# A nanobody interface with ribosomal silencing factor RsfS

The target is ribosomal silencing factor RsfS from a Nitrospinota bacterium.

Target sequence: MKKDFTPDQKKQIYACYHALMDKKAEEVLVLDLRGISSVADFFVICHGGSQRQVQAISDNVEQAFRSGGVKDYRVEGRETGTWVLMDFHDIVVHVFYHTARAFYALENLWSDARTLEGREIQAWG

Starting nanobody, numbered sequentially along the chain: QVQLQESGGGLVQAGGSLRLSCAASGSNIIFDSMGWYRQAPGKQRELVAVIIYSLILYADSVKGRFTISRDNAKNTVYLQMDSLRPEDTAVYYCNAIEAVDDIYEYWGQGTQVTVSS

Structure prediction before any mutation:
């Protein structure tokens, strides 16, 4: 699968990244899973320092995707703010409370995947 | 007190199949995730497959050969292992995570899977 990004991918990834940074999400990882997993094209993994912050990050990300026209998405775990999963079809976002992230180590499943750099993503806006 | 009980391990020839089960007892909790890890002698424990809410993930080494599923009514997770290879030989551990208010991680005692050539 090619490493090039479509304009729609750039727009969605940029909007997602901006929403995360706006709410001070920590250790943001954007993984390119194209050709690696059939579950999604991209995984976004980050954490917050409190469950309330996790909820705030998640709300902002959800609003960004809604404003971008994404419909029929799924959000799980929001009520607790310990682990919020947001399935926007091509992009799946995981927002963890920081202690939960250490337990799961989900990023280790994708050691082969390319990580997109924040400065690369920001150049798309 | 939540306890995870694995079953279904054993000795099988290469190319064969096994079905592992892991039942949770001591609570009616529906876990945020359930999954399988394995550890071969002298190696680190590695993720095999996990169900996280509605998302299913597999390690590359088992993709297409193993299938994870769960039955929430029985509070049980399954691992169907097909086309087994000698390198799949390991102790298989069930894992469950409850992520309400804080993180609670539970592990089973492990079940041995041995694949002979």
């Amino acid at each position: 699968m090619k490493k090039d990004f479509t304009p729609d991918q750039k727009k969605q990834i940029y909007a997602c990244y901006h929403a995360l940074m706006d709410k001070k999400a920590e250790e943001v990882l954007v993984l390119d899973l194209r050709g690696i997993s059939s579950v999604a094209d991209f995984f976004v993994i980050c954490h917050g320092g409190s469950q309330r912050q996790v909820q705030a990050i998640s709300d902002n990300v959800e609003q960004a995707f809604r404003s971008g026209g994404v419909k029929d998405y799924r959000v799980e775990g929001r009520e607790t703010g310990t682990w919020v999963l947001m399935d926007f079809h091509d992009i799946v976002v995981h927002v963890f409370y920081h202690t939960a992230r250490a337990f799961y180590a989900l990023e280790n499943l994708w050691s082969d995947a390319r990580t997109l750099e924040g400065r690369e993503i920001q150049a798309w806006g | 007190q939540v306890q995870l009980q694995e079953s279904g391990g054993g000795l099988v020839q290469a190319g064969g199949s096994l079905r592992l089960s892991c039942a949770a007892s001591g609570s009616n909790i529906i876990f945020d995730s359930m999954g399988w890890y394995r550890q071969a002698p002298g190696k680190q424990r590695e993720l095999v497959a996990v169900i996280i809410y509605s998302l299913i993930l597999y390690a590359d080494s088992v993709k297409g050969r193993f299938t994870i599923s769960r039955d929430n009514a029985k509070n049980t997770v399954y691992l169907q292992m097909d086309s087994l290879r000698p390198e799949d030989t390991a102790v298989y551990y069930c894992n469950a995570i409850e992520a309400v208010d804080d993180i609670y991680e539970y592990w089973g005692q492990g079940t041995q899977v041995t694949v002979s050539s």

All structures and changes in binding are computed predictions, not laboratory measurements.

## CDR2 and the neighbouring loops

With the starting nanobody as the reference, the first step changes isoleucine 52 to threonine and serine 54 to isoleucine. In the binder's CDR2, Ile52 rests against target Trp83, while Ser54 hydrogen-bonds to target Arg74 and Glu76. The variant scores below the reference and cannot be placed reliably on the target. Isoleucine lacks the hydroxyl for those bonds, and threonine offers tryptophan less nonpolar surface, so either swap could be responsible.

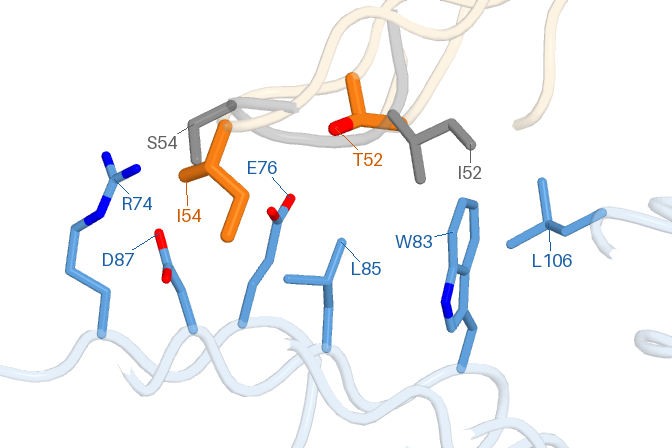
Isoleucine 52 to threonine and serine 54 to isoleucine, with old side chains gray, new ones orange, and target residues, including Arg74, Glu76 and Trp83, blue. The close-ups each come from a single predicted structure, whose polar contacts are dashed; only those that persist from model to model count as bonds in the text.

The second step pairs aspartate 32 to phenylalanine, at a CDR1 position without lasting target contact, with isoleucine 52 to valine, beside target Trp83. The predicted effect is negative. No dependable binding geometry emerges, though the shorter valine may reach the tryptophan less well.

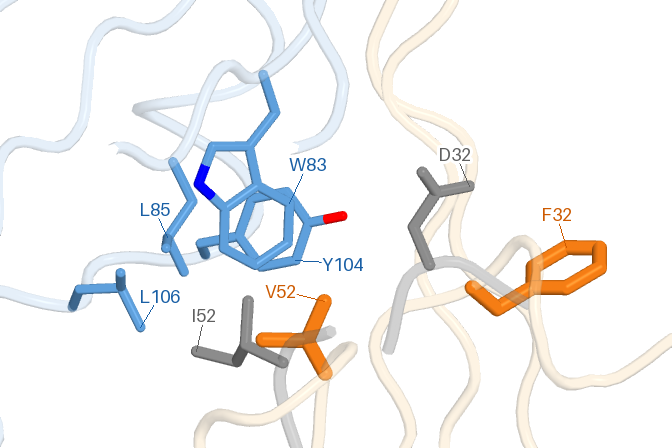
Aspartate 32 to phenylalanine and isoleucine 52 to valine, overlaid on the reference pose near target Trp83 and Tyr104.

Next come aspartate 32 to tyrosine, leucine 57 to lysine, isoleucine 97 to tyrosine and aspartate 101 to phenylalanine. CDR2's Leu57 lies against target Phe43, Leu109 and Trp110. In CDR3, Ile97 meets target Tyr104, and Asp101 grazes target Gln51 and Thr82. The combination is predicted to be harmful. Its contacts are uncertain, but a charged lysine on a hydrophobic patch is one plausible cost.

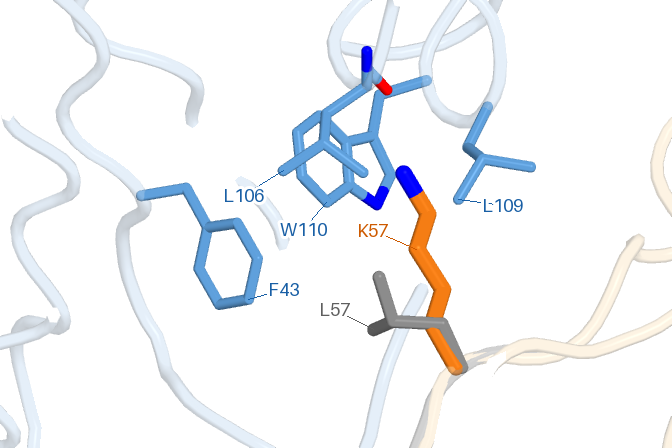
Leucine 57 to lysine, overlaid on the reference pose beside target Phe43, Leu109 and Trp110.

The fourth step changes serine 33 to arginine, tyrosine 53 to phenylalanine, aspartate 101 to asparagine and isoleucine 103 to asparagine. Binder Ser33 touches target Trp83, while binder Tyr53 contacts target Glu76, Trp83 and Leu85 and hydrogen-bonds to the tryptophan's backbone. Binder Ile103 meets target Thr82, Ala100 and Phe103. This variant is expected to be a weaker binder, and its placement is unresolved. The missing tyrosine hydroxyl, crowding by arginine and lost nonpolar contact could all contribute.

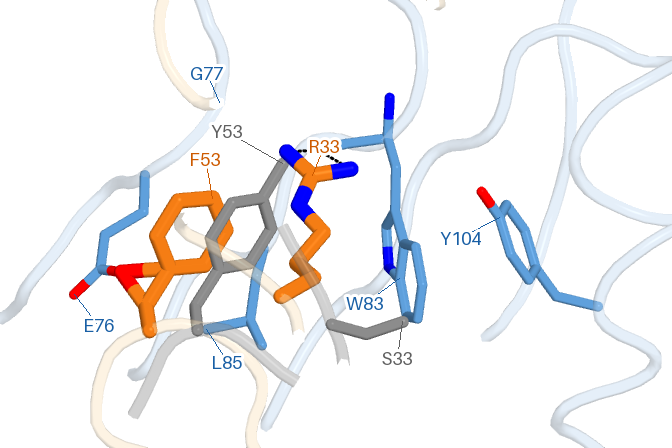
Tyrosine 53 to phenylalanine and serine 33 to arginine near target Glu76, Trp83 and Leu85.

The fifth step combines tyrosine 53 to aspartate, leucine 57 to serine, valine 100 to alanine and isoleucine 103 to asparagine. Binder Val100 only brushes target Thr80, whereas the other three make the packing contacts just described. The result scores below the reference, with no trustworthy pose. Replacing three packing residues with small polar ones probably removes too much hydrophobic surface.

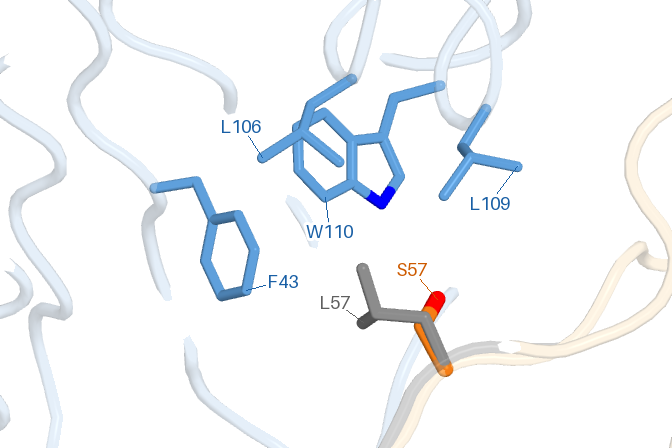
Leucine 57 to serine, overlaid on the reference pose near target Phe43, Leu109 and Trp110.

Another step makes the swaps serine 33 to methionine, tyrosine 53 to leucine, alanine 99 to glutamate and aspartate 101 to asparagine. The first two positions contact target Trp83, and the others lie by target Thr82. Together they are predicted to be harmful. Without a reliable complex the cause is open, although leucine cannot supply the tyrosine's ring or hydroxyl.

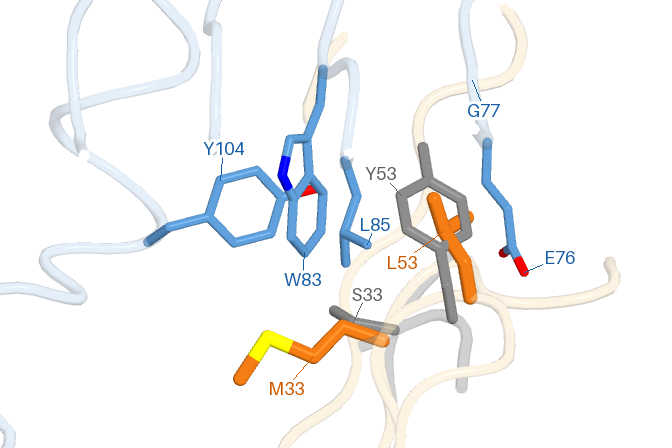
Tyrosine 53 to leucine and serine 33 to methionine beside target Glu76, Trp83 and Leu85.

The seventh step changes tyrosine 53 to tryptophan and serine 54 to asparagine, the CDR2 pair that hydrogen-bonds to target Trp83, Arg74 and Glu76. The predicted effect is negative, and the pose is uncertain. Both replacements can still form hydrogen bonds, which suggests that size and geometry matter at one or both positions.

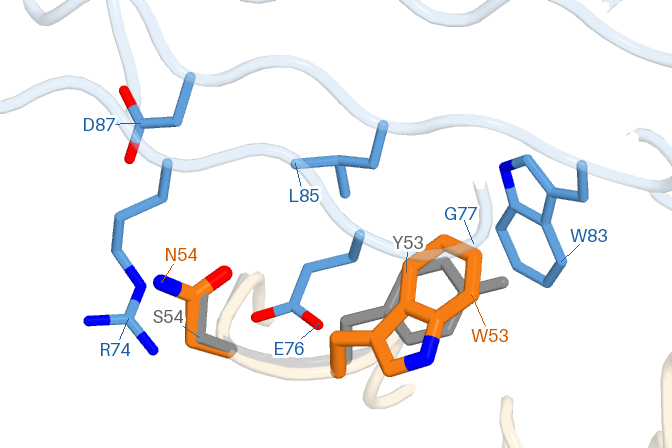
Tyrosine 53 to tryptophan and serine 54 to asparagine near target Arg74, Glu76 and Trp83.

Aspartate 32 to lysine then accompanies leucine 57 to asparagine. Of the two original residues, only the leucine has steady contacts, on the target patch around Phe43. A weaker binder is expected. New contacts cannot be assigned, but the result fits the idea that this patch disfavors polar partners.

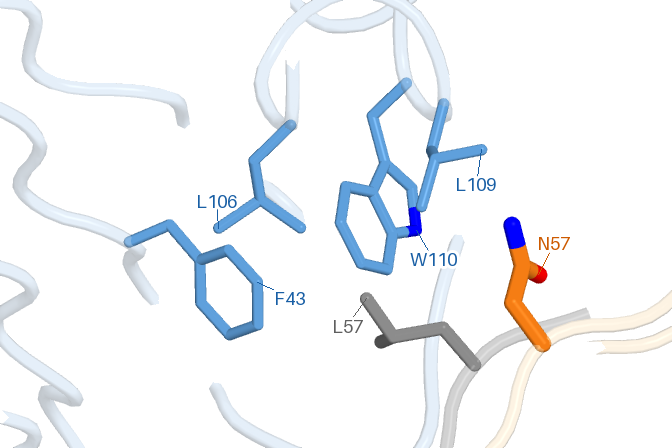
Leucine 57 to asparagine beside target Phe43, Leu109 and Trp110.

## CDR3 and the surface around target Thr82 and Trp83

Still working from the starting sequence, the ninth step changes isoleucine 52 to leucine and isoleucine 103 to phenylalanine. The former touches target Trp83, and the latter target Thr82, Ala100 and Phe103. The variant scores far above the reference and replaces it.

Binder Leu52 keeps the tryptophan contact, while the binder's new Phe103 lies against target Thr82, Trp83, Phe96 and Ala100. Elsewhere, binder Asp32 now meets target Trp83, and binder Val100 gains a backbone hydrogen bond to target Thr82. Reshaped hydrophobic side chains may seat the loops more closely, although neither swap can be credited alone.

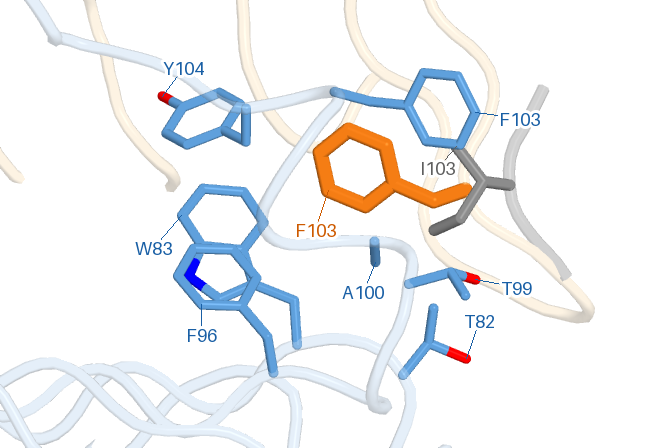
Isoleucine 103 to phenylalanine among target Thr82, Trp83, Phe96 and Ala100.

The tenth step changes isoleucine 30 to serine, leucine 57 to isoleucine, valine 100 to threonine and phenylalanine 103 to leucine. In the reference, binder Ile30 has no stable target partner, Leu57 now touches target Val39 and Phe43, and the two CDR3 residues make the contacts just gained. The set is predicted to be helpful, and all four swaps are carried forward.

Binder Ile57 contacts target Phe43 and Trp110, and binder Leu103 meets target Phe96, Ala100 and Phe103. The binder's Thr100 preserves the backbone bond, while its Ser30 stays free of lasting contact. An aromatic ring thus seems unnecessary at binder position 103, though the contacts do not reveal which swap brings the gain.

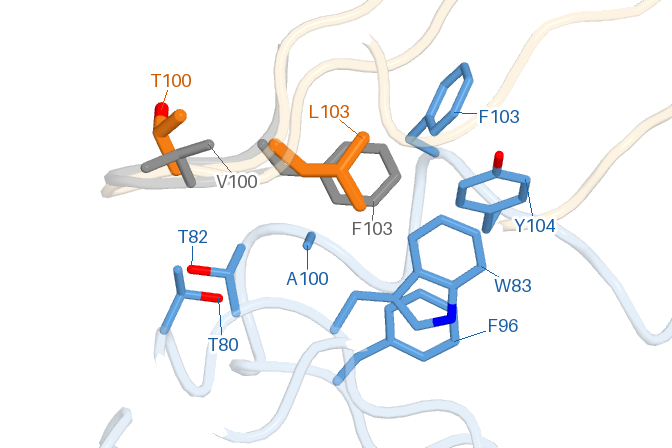
Phenylalanine 103 to leucine and valine 100 to threonine near target Thr82, Phe96, Ala100 and Phe103.

The following step combines aspartate 32 to methionine, serine 54 to asparagine, isoleucine 57 to aspartate and alanine 99 to glycine. Target Trp83 is touched lightly by binder Asp32 and more fully by Ala99. Binder Ser54 bonds to target Arg74 and Glu76, and binder Ile57 sits on target Phe43 and Trp110. The predicted effect is strongly negative, leaving no credible pose. A carboxylate facing aromatic rings is a likely liability, perhaps compounded by disturbed hydrogen bonds and a looser CDR3.

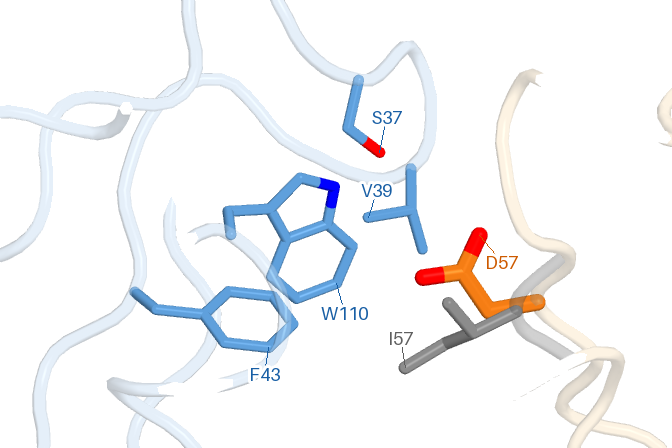
Isoleucine 57 to aspartate, overlaid on the reference pose beside target Val39, Phe43 and Trp110.

The twelfth step changes asparagine 28 to serine and aspartate 102 to glycine. Binder Asn28 makes no consistent contact, and Asp102 just reaches target Thr82 and Thr99. This variant scores below the reference. Binder Ser28 remains unengaged, while Gly102 keeps only a faint contact with target Thr82. Such small differences explain little, though glycine may make the loop too flexible.

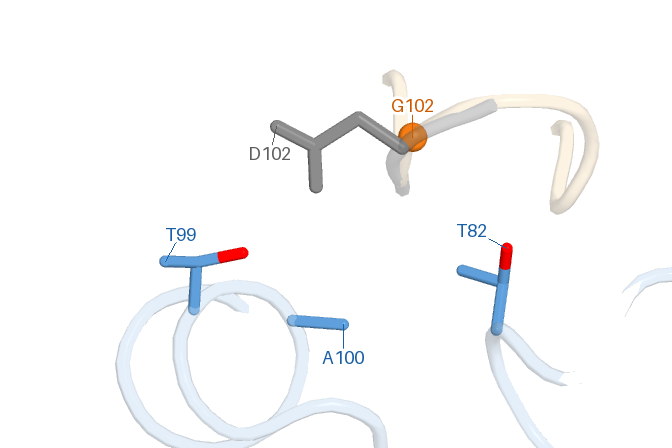
Aspartate 102 to glycine near target Thr82, Thr99 and Ala100.

## The flanks of CDR3 and the target's aromatic patches

The next swaps are isoleucine 97 to methionine and glutamate 105 to glutamine, at positions resting on target Tyr104 and Phe103, respectively. The variant is expected to be a much weaker binder. Binder Met97 touches both rings, Gln105 keeps its partner, and Leu52 gains target Leu106. However, binder Ser33 loses target Trp83, and Thr100 loses its backbone bond to target Thr82. The local gains may come at the price of shifting the loops from more valuable contacts.

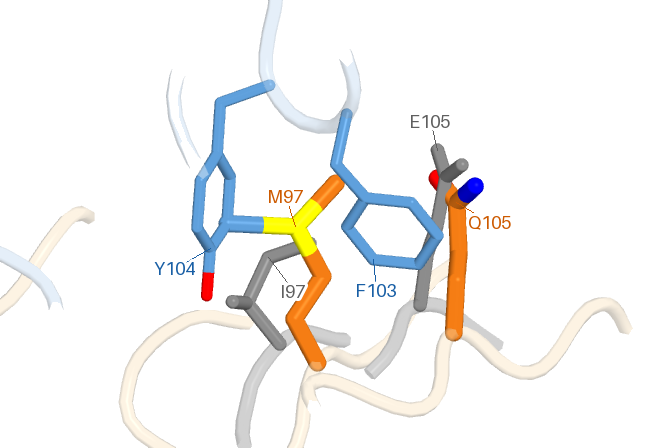
Isoleucine 97 to methionine and glutamate 105 to glutamine beside target Phe103 and Tyr104.

The fourteenth step changes asparagine 95 to lysine and glutamate 105 to threonine. Binder Asn95 has no persistent target contact, whereas Glu105 leans on target Phe103. The pair is predicted to be very harmful, and no reliable arrangement is found. Both steps that replace the glutamate fare badly, hinting that it matters, but lysine could also disturb the base of CDR3.

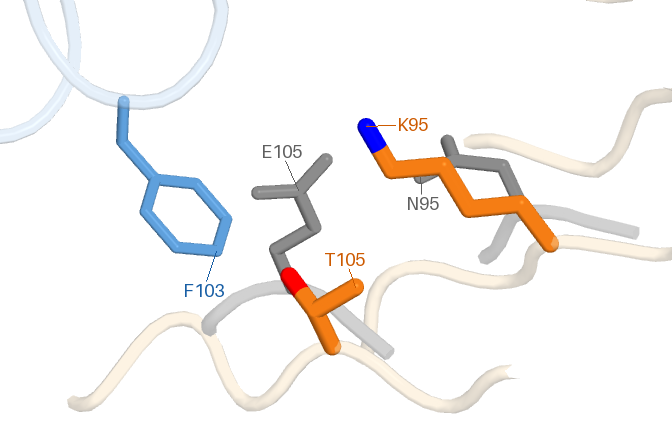
Asparagine 95 to lysine and glutamate 105 to threonine with target Phe103.

The fifteenth step changes isoleucine 57 to valine, against target Phe43 and Trp110, and glutamate 98 to leucine, at a position without steady target contact. The variant scores above the reference, and both swaps are kept. Binder Val57 now lies against target Val39 and Trp110, while Leu98 gains no regular partner. Valine may fit the patch better, or leucine may influence CDR3 indirectly; the contacts do not distinguish these possibilities.

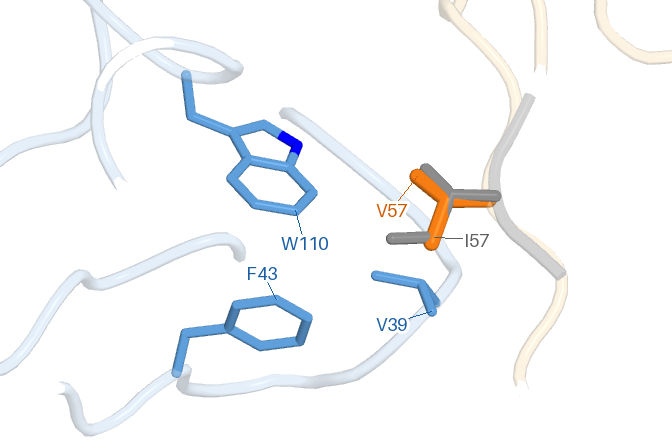
Isoleucine 57 to valine among target Val39, Phe43 and Trp110.

## The assembled interface

The best design overall scores far above the starting nanobody and has a confidently predicted interface. It carries Ser30, Leu52, Val57, Leu98, Thr100 and Leu103.

Final sequence: QVQLQESGGGLVQAGGSLRLSCAASGSNISFDSMGWYRQAPGKQRELVAVILYSLIVYADSVKGRFTISRDNAKNTVYLQMDSLRPEDTAVYYCNAILATDDLYEYWGQGTQVTVSS

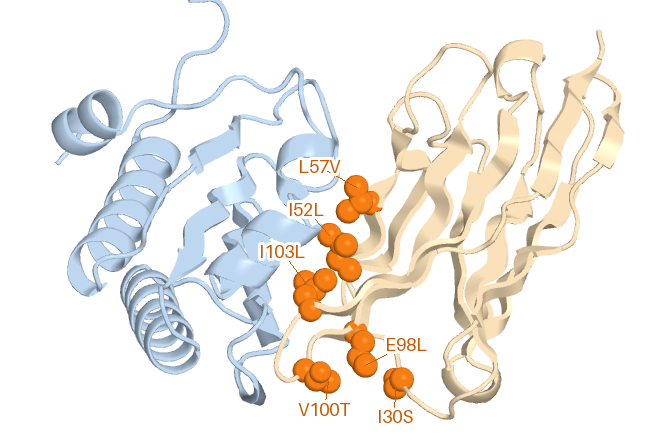
The final complex, with the target pale blue, the binder pale orange, and side chains that differ from the start as orange spheres.

The predictions favor a binder that surrounds target Trp83 with small residues at positions 33 and 99, leucine at 52 and tyrosine at 53, while Ser54 hydrogen-bonds to target Arg74 and Glu76. Aliphatic residues at binder positions 55 and 57 cover the hydrophobic surface around target Val39, and framework Tyr37 and Leu47 meet target Leu109.

In CDR3, they favor Ile97, a hydrophobic residue at 103 and Glu105 against the target helix bearing Phe103 and Tyr104. Binder Thr100 and Asp101 add backbone hydrogen bonds to target Thr82 and Gln51, respectively, and binder Asp102 bonds to target Thr99.

Because no swap is tested alone, these preferences remain inferences. On that basis, the predictions favor avoiding polar or charged residues at binder position 57, asparagine at 103, replacements for Tyr53 or Ser54, and CDR3 changes that sacrifice contacts with target Thr82 and Trp83.